# Mutations in a minibinder against a Vibrio chorismate–pyruvate lyase family protein

The minibinder covers a largely hydrophobic surface on the N-terminal helices of a Vibrio chorismate–pyruvate lyase family protein, together with acidic side chains and neighbouring strands and loops. It has 64 residues and meets the target through an opening loop and two helices. All structures and binding outcomes here are predictions, with no experimental measurement behind them.

Target sequence: MPDFVQMFDMTNWLNDYRALYQDIQWQSQFSLKDHCEGEIVWLQDSKSLSKKLETYCSQLSVDVLSNQLTTQDENSSSSKSSHWLREVLLLGDNSHWVYAQSQVEHHALEQPLIRQLMHDEKPLGLALFSTQQVMRDQLQIGQVTSDNQRLWARRSRLLVKDHSIWVSELFLPNAPLYHL

Starting binder sequence: QSRFRMSDMTLQDALFAFRLIMRRYNRQLEQSGQPIATPEETEELRKEFLDLYYEKKEEKEREQ

Computed backbone of the complex, before any changes:
């Protein structure tokens, strides 16, 4: 085991975001029982997340944490398909707001629009909603607890040129959702 | 390449990063059958983390 001082080397906290993401419990109906109606309504908005976040800050920016082909299927026991995974951090006025994943089957990158969207340095939601060829469905809300604080997550499918792009967002503690 | 250095983070984001480090550490302790860190141990580690955070902030300021 590395000693605890080496754990303070922060070059590796992408793995900590990934671990937190893997602990998300996905539930479609718990919002009816949580007494957090304003936060749930905020999450259920199907419009561009990036445009919505921009209303809460002077500058929304994106750091691309990874953008690569993967052969490991998260939580899949029956699939051995290759997927392209893009991981980003959305920052509002330099604060960490959202850890997001976008995932698409590798062959979908044959479509030039999808290839451009997955390699763009802009937030994926902003780029997608500037075209008129995007449909969103299958929205699910999730949650994960970190140090007695419940964090919200969501995931959904975007249909682009007959291909599915799966988008997930984990809303970090400083996100405007928690301070409405 | 990611630009997520400790020196580039706000204090609030660094403190959240510390909470994630402690989450991983306490998970490892539990998996080994050991008790998780006490509040005193956690506070001592937080102080060490914050010392490192401010050291990295000072290093970045000197580079400018």
């Amino acid at each position: 085991m590395p000693d605890f001082v080496q754990m303070f080397d922060m070059t590796n906290w992408l793995n900590d975001y990934r671990a937190l993401y893997q602990d998300i419990q996905w539930q479609s109906q718990f919002s009816l029982k949580d007494h957090c109606e304003g936060e749930i309504v905020w999450l259920q908005d199907s419009k561009s997340l990036s445009k919505k976040l921009e209303t809460y800050c002077s500058q929304l920016s994106v750091d691309v944490l990874s953008n690569q082909l993967t052969t490991q299927d998260e939580n899949s026991s029956s699939s051995k398909s290759s997927h392209w995974l893009r991981e980003v951090l959305l920052l509002g006025d330099n604060s960490h707001w959202v850890y997001a994943q976008s995932q698409v089957e590798h062959h979908a990158l044959e479509q030039p629009l999808i290839r451009q969207l997955m390699h763009d340095e802009k937030p994926l939601g902003l780029a997608l909603f500037s075209t008129q060829q995007v449909m969103r469905d299958q929205l699910q809300i999730g949650q994960v607890t970190s140090d007695n604080q419940r964090l919200w997550a969501r995931r959904s499918r975007l249909l682009v040129k007959d291909h599915s792009i799966w988008v997930s967002e984990l809303f970090l503690p400083n996100a405007p959702l928690y301070h409405l | 390449q990611s630009r997520f250095r400790m020196s580039d983070m706000t204090l609030q984001d660094a403190l959240f990063a510390f909470r994630l480090i402690m989450r991983r550490y306490n998970r490892q302790l539990e998996q080994s059958g050991q008790p998780i860190a006490t509040p005193e141990e956690t506070e001592e580690l937080r102080k060490e983390f914050l010392d490192l955070y401010y050291e990295k902030k000072e290093e970045k300021e000197r580079e400018q």

Mutations always refer to the binder. Each trial is compared with the parent sequence, the best design up to that point.

## Trial 1: R5Y, R19D, L45I

The R5Y/R19D/L45I variant's affinity is estimated to be lower than that of the parent sequence. In helix 1, R19D gives up a salt bridge with target D147 and hydrogen bonds to target Q149 and S146. The aspartate bonds to the backbone of target D147, but may be repelled by its side chain. R5Y loses a marginal loop contact with target W13, while L45I in helix 2 adds packing against target M1 and P2. The binder also shifts, and no single mutation can be blamed.

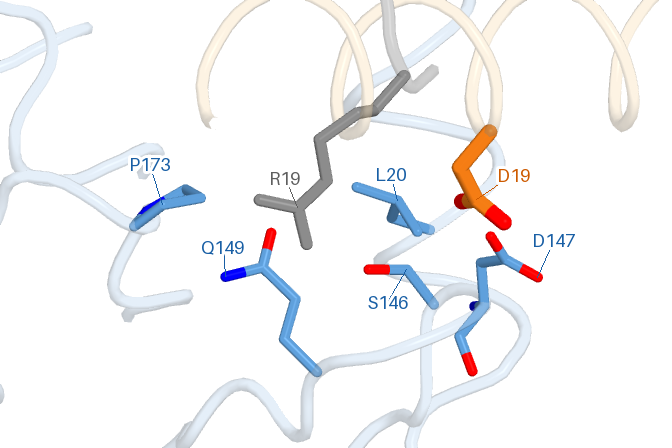
R19D near target S146, D147 and Q149, with the old side chain in gray, the new one in orange and target residues in blue. In every panel, a dashed line is a polar contact in that particular model; the discussion ignores those that don't recur across predictions.

## Trial 2: Q12H, R24Y, Q28F

With Q12H, R24Y and Q28F, predicted association deteriorates sharply, and the binder can no longer be placed reliably. Of these helix 1 residues, R24 originally forms a salt bridge with target D16, Q12 grazes target N174, and Q28 has no lasting contact. The lost charge pair is a plausible cause, though this trial does not isolate it.

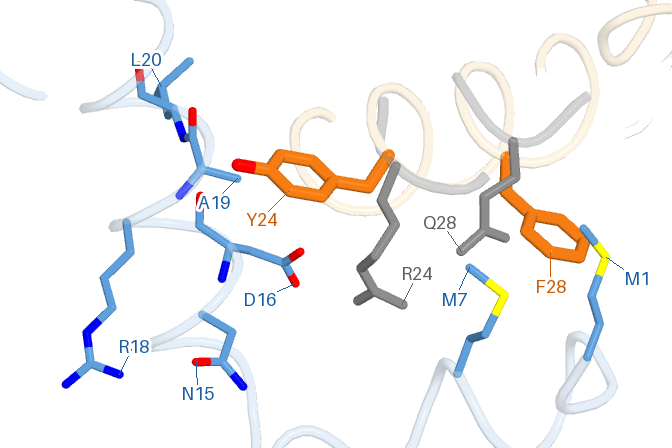
R24Y and Q28F, overlaid on the parent's pose, with target M7, D16 and L20.

## Trial 3: L20Q

Set against the parent sequence, L20Q shows far inferior computed binding, with no dependable bound arrangement. The original helix 1 leucine nestles against target D16, Y17 and L20. Glutamine's polar amide probably suits this snug, mostly nonpolar site poorly.

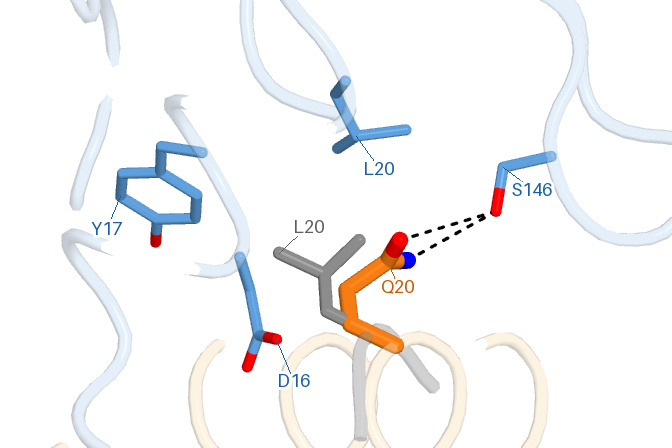
L20Q with target D16, Y17, L20 and S146.

## Trial 4: E41L

For E41L, the direction of predicted binding is upward. Neither glutamate nor leucine at this helix 2 position holds a steady target contact in this comparison, so contacts do not explain the gain. E41L is carried forward into the parent sequence.

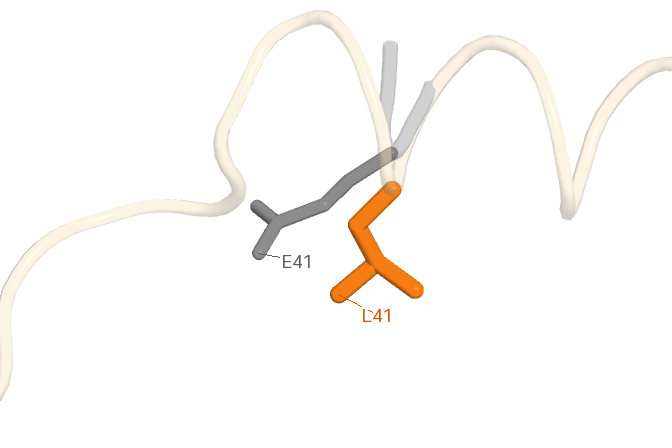
E41L, with no target residue near enough to draw.

## Trial 5: Q28E

The Q28E variant's estimated affinity is close to that of the parent sequence. This helix 1 position makes no persistent target contact before or after, which may be why it tolerates a negative charge. The mutation is not kept.

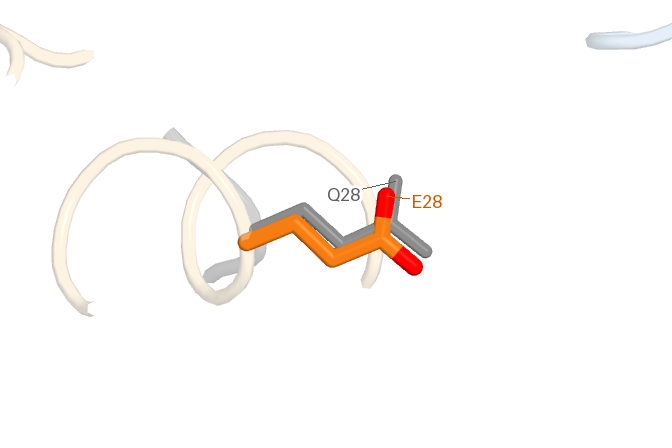
Q28E, with no target residue within drawing range.

## Trial 6: D13T

With D13T, modelled association weakens greatly. In helix 1, binder D13 rests against target S95 and H96 and hydrogen-bonds to target N174 and the H96 backbone. Threonine keeps the backbone bond and adds one to target S95, but loses N174, and the binder's opening loop rearranges its contacts. Losing the link to target N174 may contribute to the drop.

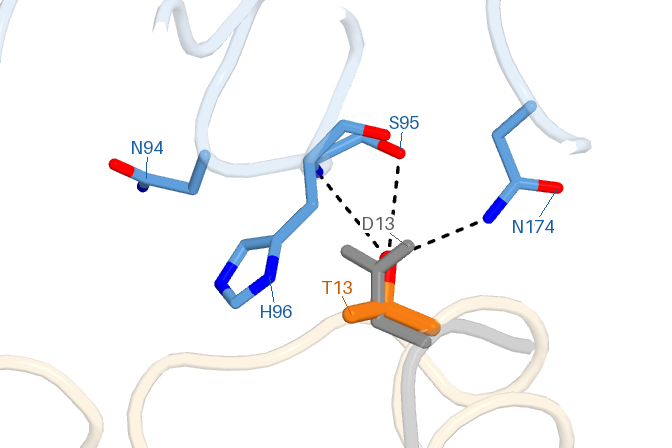
D13T with target N94, S95, H96 and N174.

## Trial 7: R24Y

Compared with the parent sequence, R24Y is predicted to bind far less well, and its placement is uncertain. Neutral, bulky tyrosine cannot reproduce arginine's salt bridge with target D16, which suggests that this pair helps anchor helix 1. This mutation alone could account for the result of trial 2.

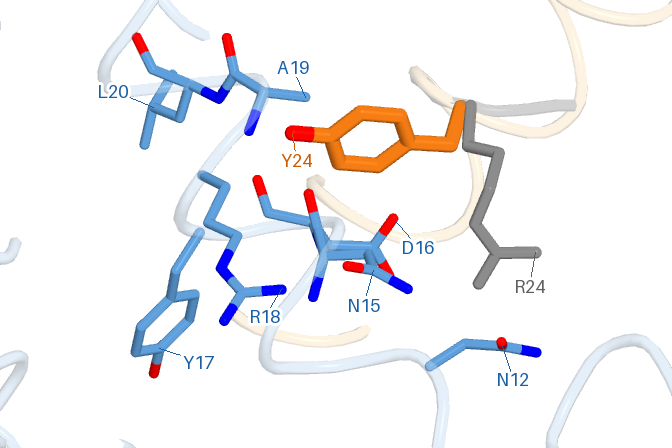
R24Y, overlaid on the parent's pose, with target N15, D16 and L20.

## Trial 8: S2D

For S2D, predicted binding moves in neither direction. The opening loop loses serine's faint contact with target D63, while binder R3 gains contact with that residue and binder L45 reaches target F8. These adjustments bring no evident benefit, and the parent sequence stands.

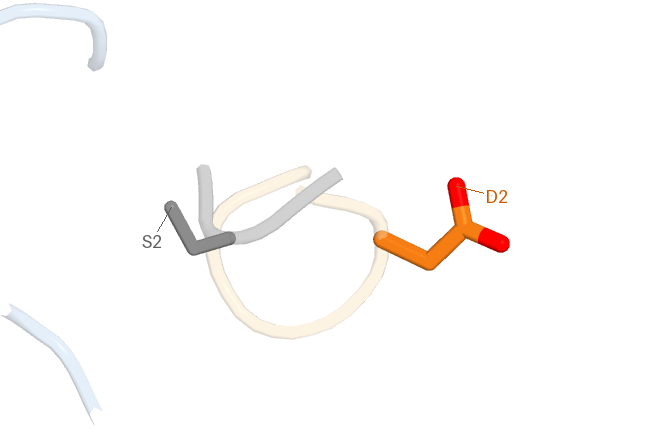
S2D, with the parent overlaid on the new pose and no target residue near enough to draw.

## Trial 9: L20W

The L20W variant's affinity is estimated to be far below that of the parent sequence, and no reliable complex emerges. Tryptophan is hydrophobic but probably too large for leucine's place against target D16, Y17 and L20. Together with L20Q, this suggests that the site selects for both size and nonpolar character.

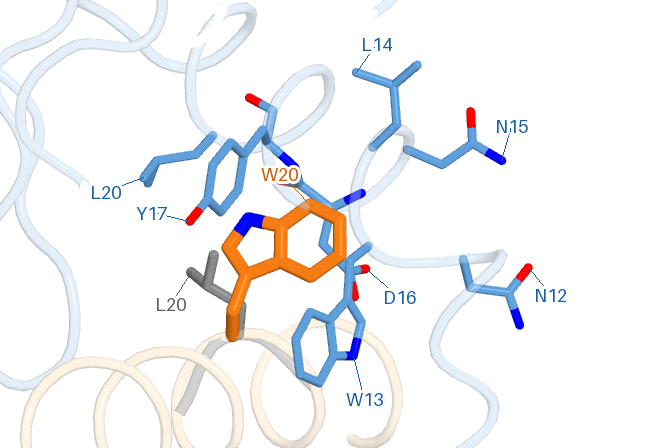
L20W, overlaid on the parent's pose, with target W13, D16, Y17 and L20.

## Trial 10: S2E

With S2E, predicted association seems to hold. The loop residue trades a fleeting contact with target D63 for an equally slight one with target T11, consistent with a peripheral position. The parent sequence is unchanged.

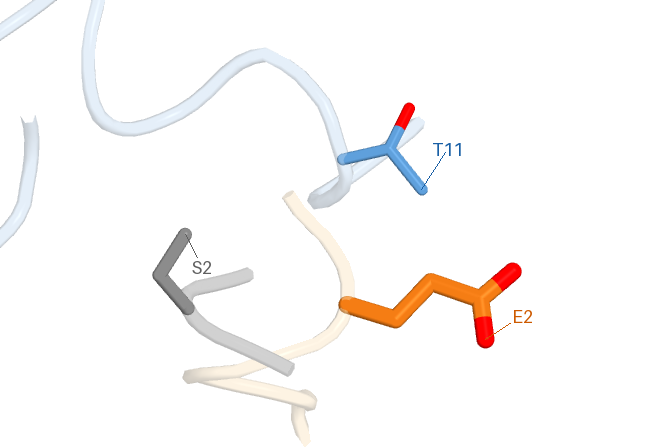
S2E near target T11, with the parent overlaid on the new pose.

## Trial 11: S2E, Q12D, E48R

Set against the parent sequence, S2E/Q12D/E48R is indistinguishable in computed binding and is not adopted. Binder E2 has no steady contact, and D12 only brushes target N174, as glutamine does. In helix 2, position 48 lies against target F4 with either charge, suggesting contact through the side chain's hydrocarbon portion. Elsewhere, binder F4 loses target L89.

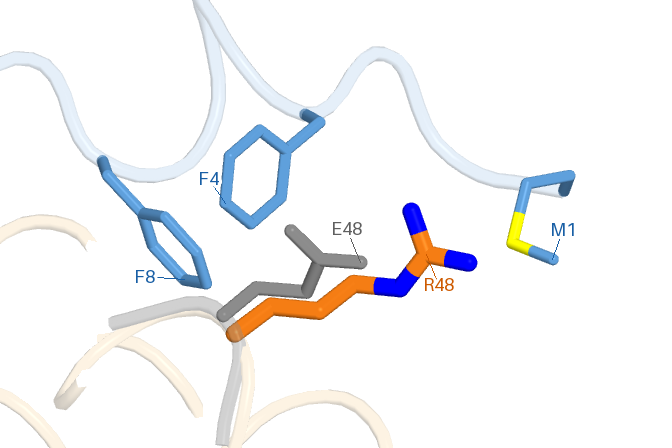
E48R with target M1, F4 and F8.

## Trial 12: S2E, D13T, E48R

For S2E, D13T and E48R together, predicted binding moves downward. Binder T13 again bonds to target S95 and H96 but not N174. Binder E2 lacks a steady contact, R48 stays against target F4, and binder T10 gains contact with target S95. Trials 6 and 11 point to D13T as the likely liability, although the contacts do not clearly explain the milder loss here.

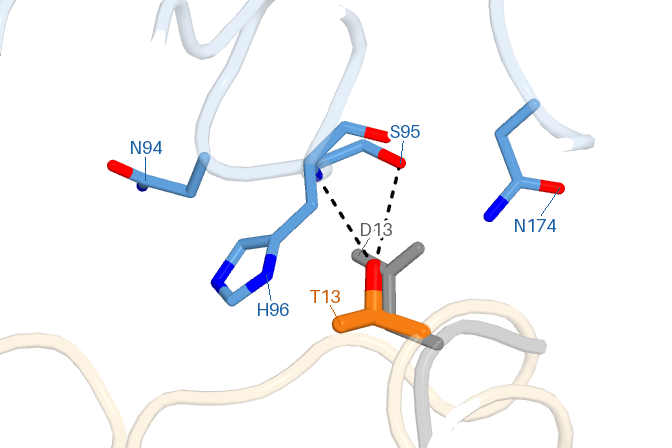
D13T beside target S95, H96 and N174.

## Trial 13: R23Y

The R23Y variant's estimated affinity is lower than that of the parent sequence. In helix 1, arginine forms a salt bridge with target D23 and a hydrogen bond to the target T145 backbone. Tyrosine makes neither and merely skims target S146 and D147, a likely reason for the decline. Binder F4 also loses packing against target Y17, L89 and H96.

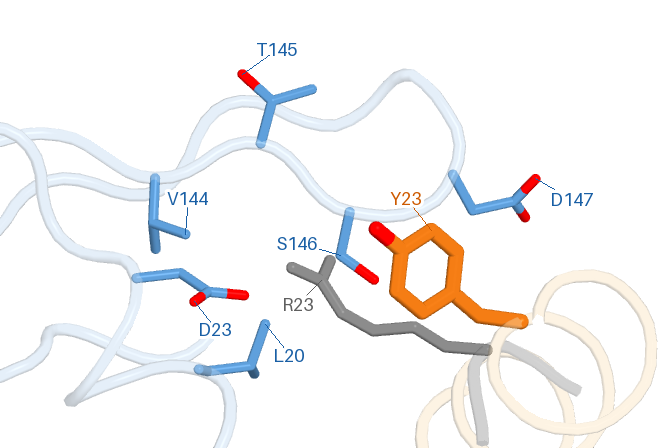
R23Y with target D23, T145, S146 and D147.

## Trial 14: S2E, Q12D, L52R

With S2E, Q12D and L52R, modelled association improves. In helix 2, R52 preserves leucine's packing against target F8 and adds a salt bridge with target D9, a pairing suited to arginine's long stem and charged tip. Binder E2 and D12 remain peripheral. Binder F4 gains a backbone hydrogen bond to target W13 while losing target Y17, L89 and H96, and binder M6 and I21 reach target T11.

The neutral result of trial 11 makes L52R a plausible source of the gain, but it is not tested alone. All three mutations are carried forward.

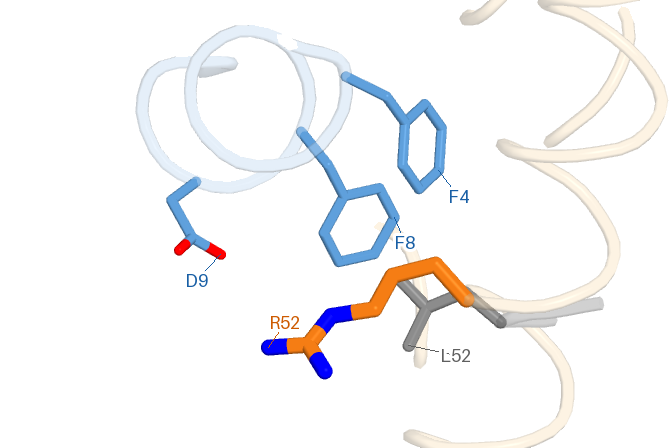
L52R with target F4, F8 and D9.

## Trial 15: E48R

Compared with the new parent sequence, E48R has about the same predicted binding and is not kept. Position 48 exchanges packing against target F4 for a glancing contact with target V5. Binder F18 now meets target F4, possibly offsetting the loss.

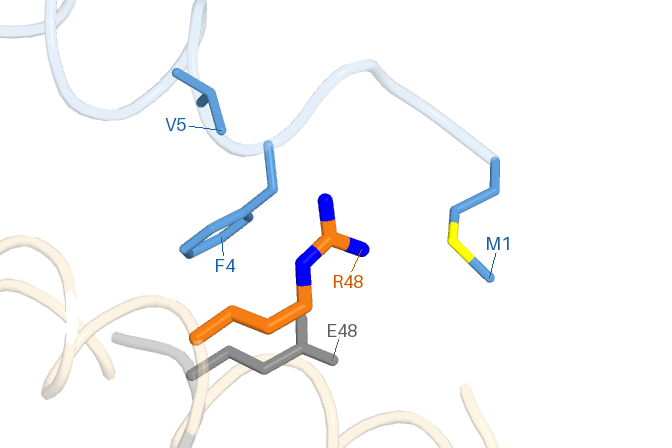
E48R with target M1, F4 and V5.

## Trial 16: D13T, Y25V, Q34R

For D13T, Y25V and Q34R together, predicted binding stays level, and the parent sequence is retained. Y25V moves a helix 1 contact from target P2 to target F4 and M7, while binder R34, in a loop, just reaches target M1. Binder T13 again lacks the bond to target N174, but binder D12 now bonds to that residue through its backbone and also to target S95. Binder T10 gains target N94, and binder M6 loses target T11. The new bonds or the valine packing may compensate for D13T, but their effects cannot be separated.

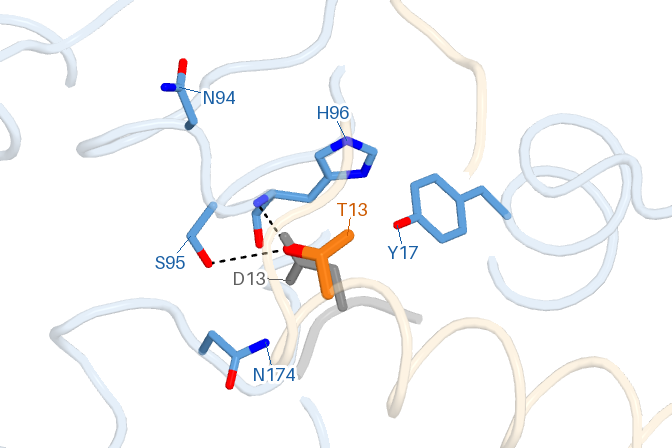
D13T with target Y17, N94, S95, H96 and N174.

## The final design and what the target favors

The best design comes from trial 14. It carries S2E, Q12D, E41L and L52R, has a confidently modelled interface, and is predicted to bind better than the starting design.

Final binder sequence: QERFRMSDMTLDDALFAFRLIMRRYNRQLEQSGQPIATPELTEELRKEFLDRYYEKKEEKEREQ

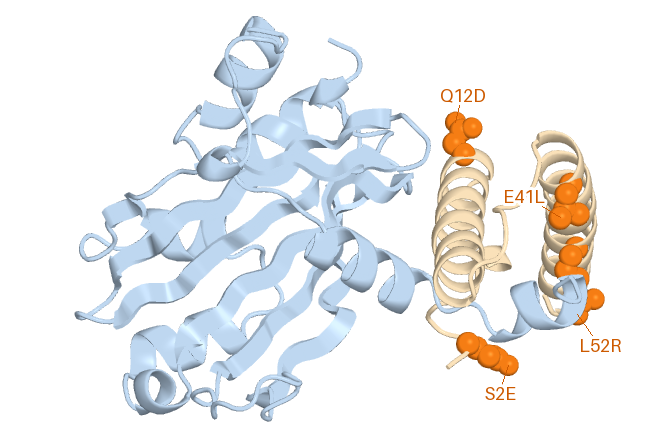
The final complex, with the target in pale blue, the binder in pale orange and side chains that differ from the start as orange spheres.

The predictions favor a closely fitted hydrophobic centre, with leucine at binder position 20 against target Y17 and L20. Binder F4, M6, M9, F16, I21 and F49 supply further nonpolar contacts, though no trial mutates them.

Around this centre, the predictions favor arginines facing the target's aspartates. Binder R24 pairs with target D16, binder R23 and R27 with target D23, and binder R52 with target D9 while also covering target F8. Binder R19 hydrogen-bonds to target Q149, and aspartate is the safer choice at binder position 13, where it links target H96 and N174. Leucine is preferred to glutamate at binder position 41, which touches target M1 in the final complex. Binder positions 2, 28 and 48 tolerate the charge changes tried.

The changes to avoid, on these predictions, are a polar or oversized side chain at binder position 20, tyrosine in place of binder R23 or R24, threonine at position 13 without compensating contacts and, less certainly, an acidic residue facing target D147.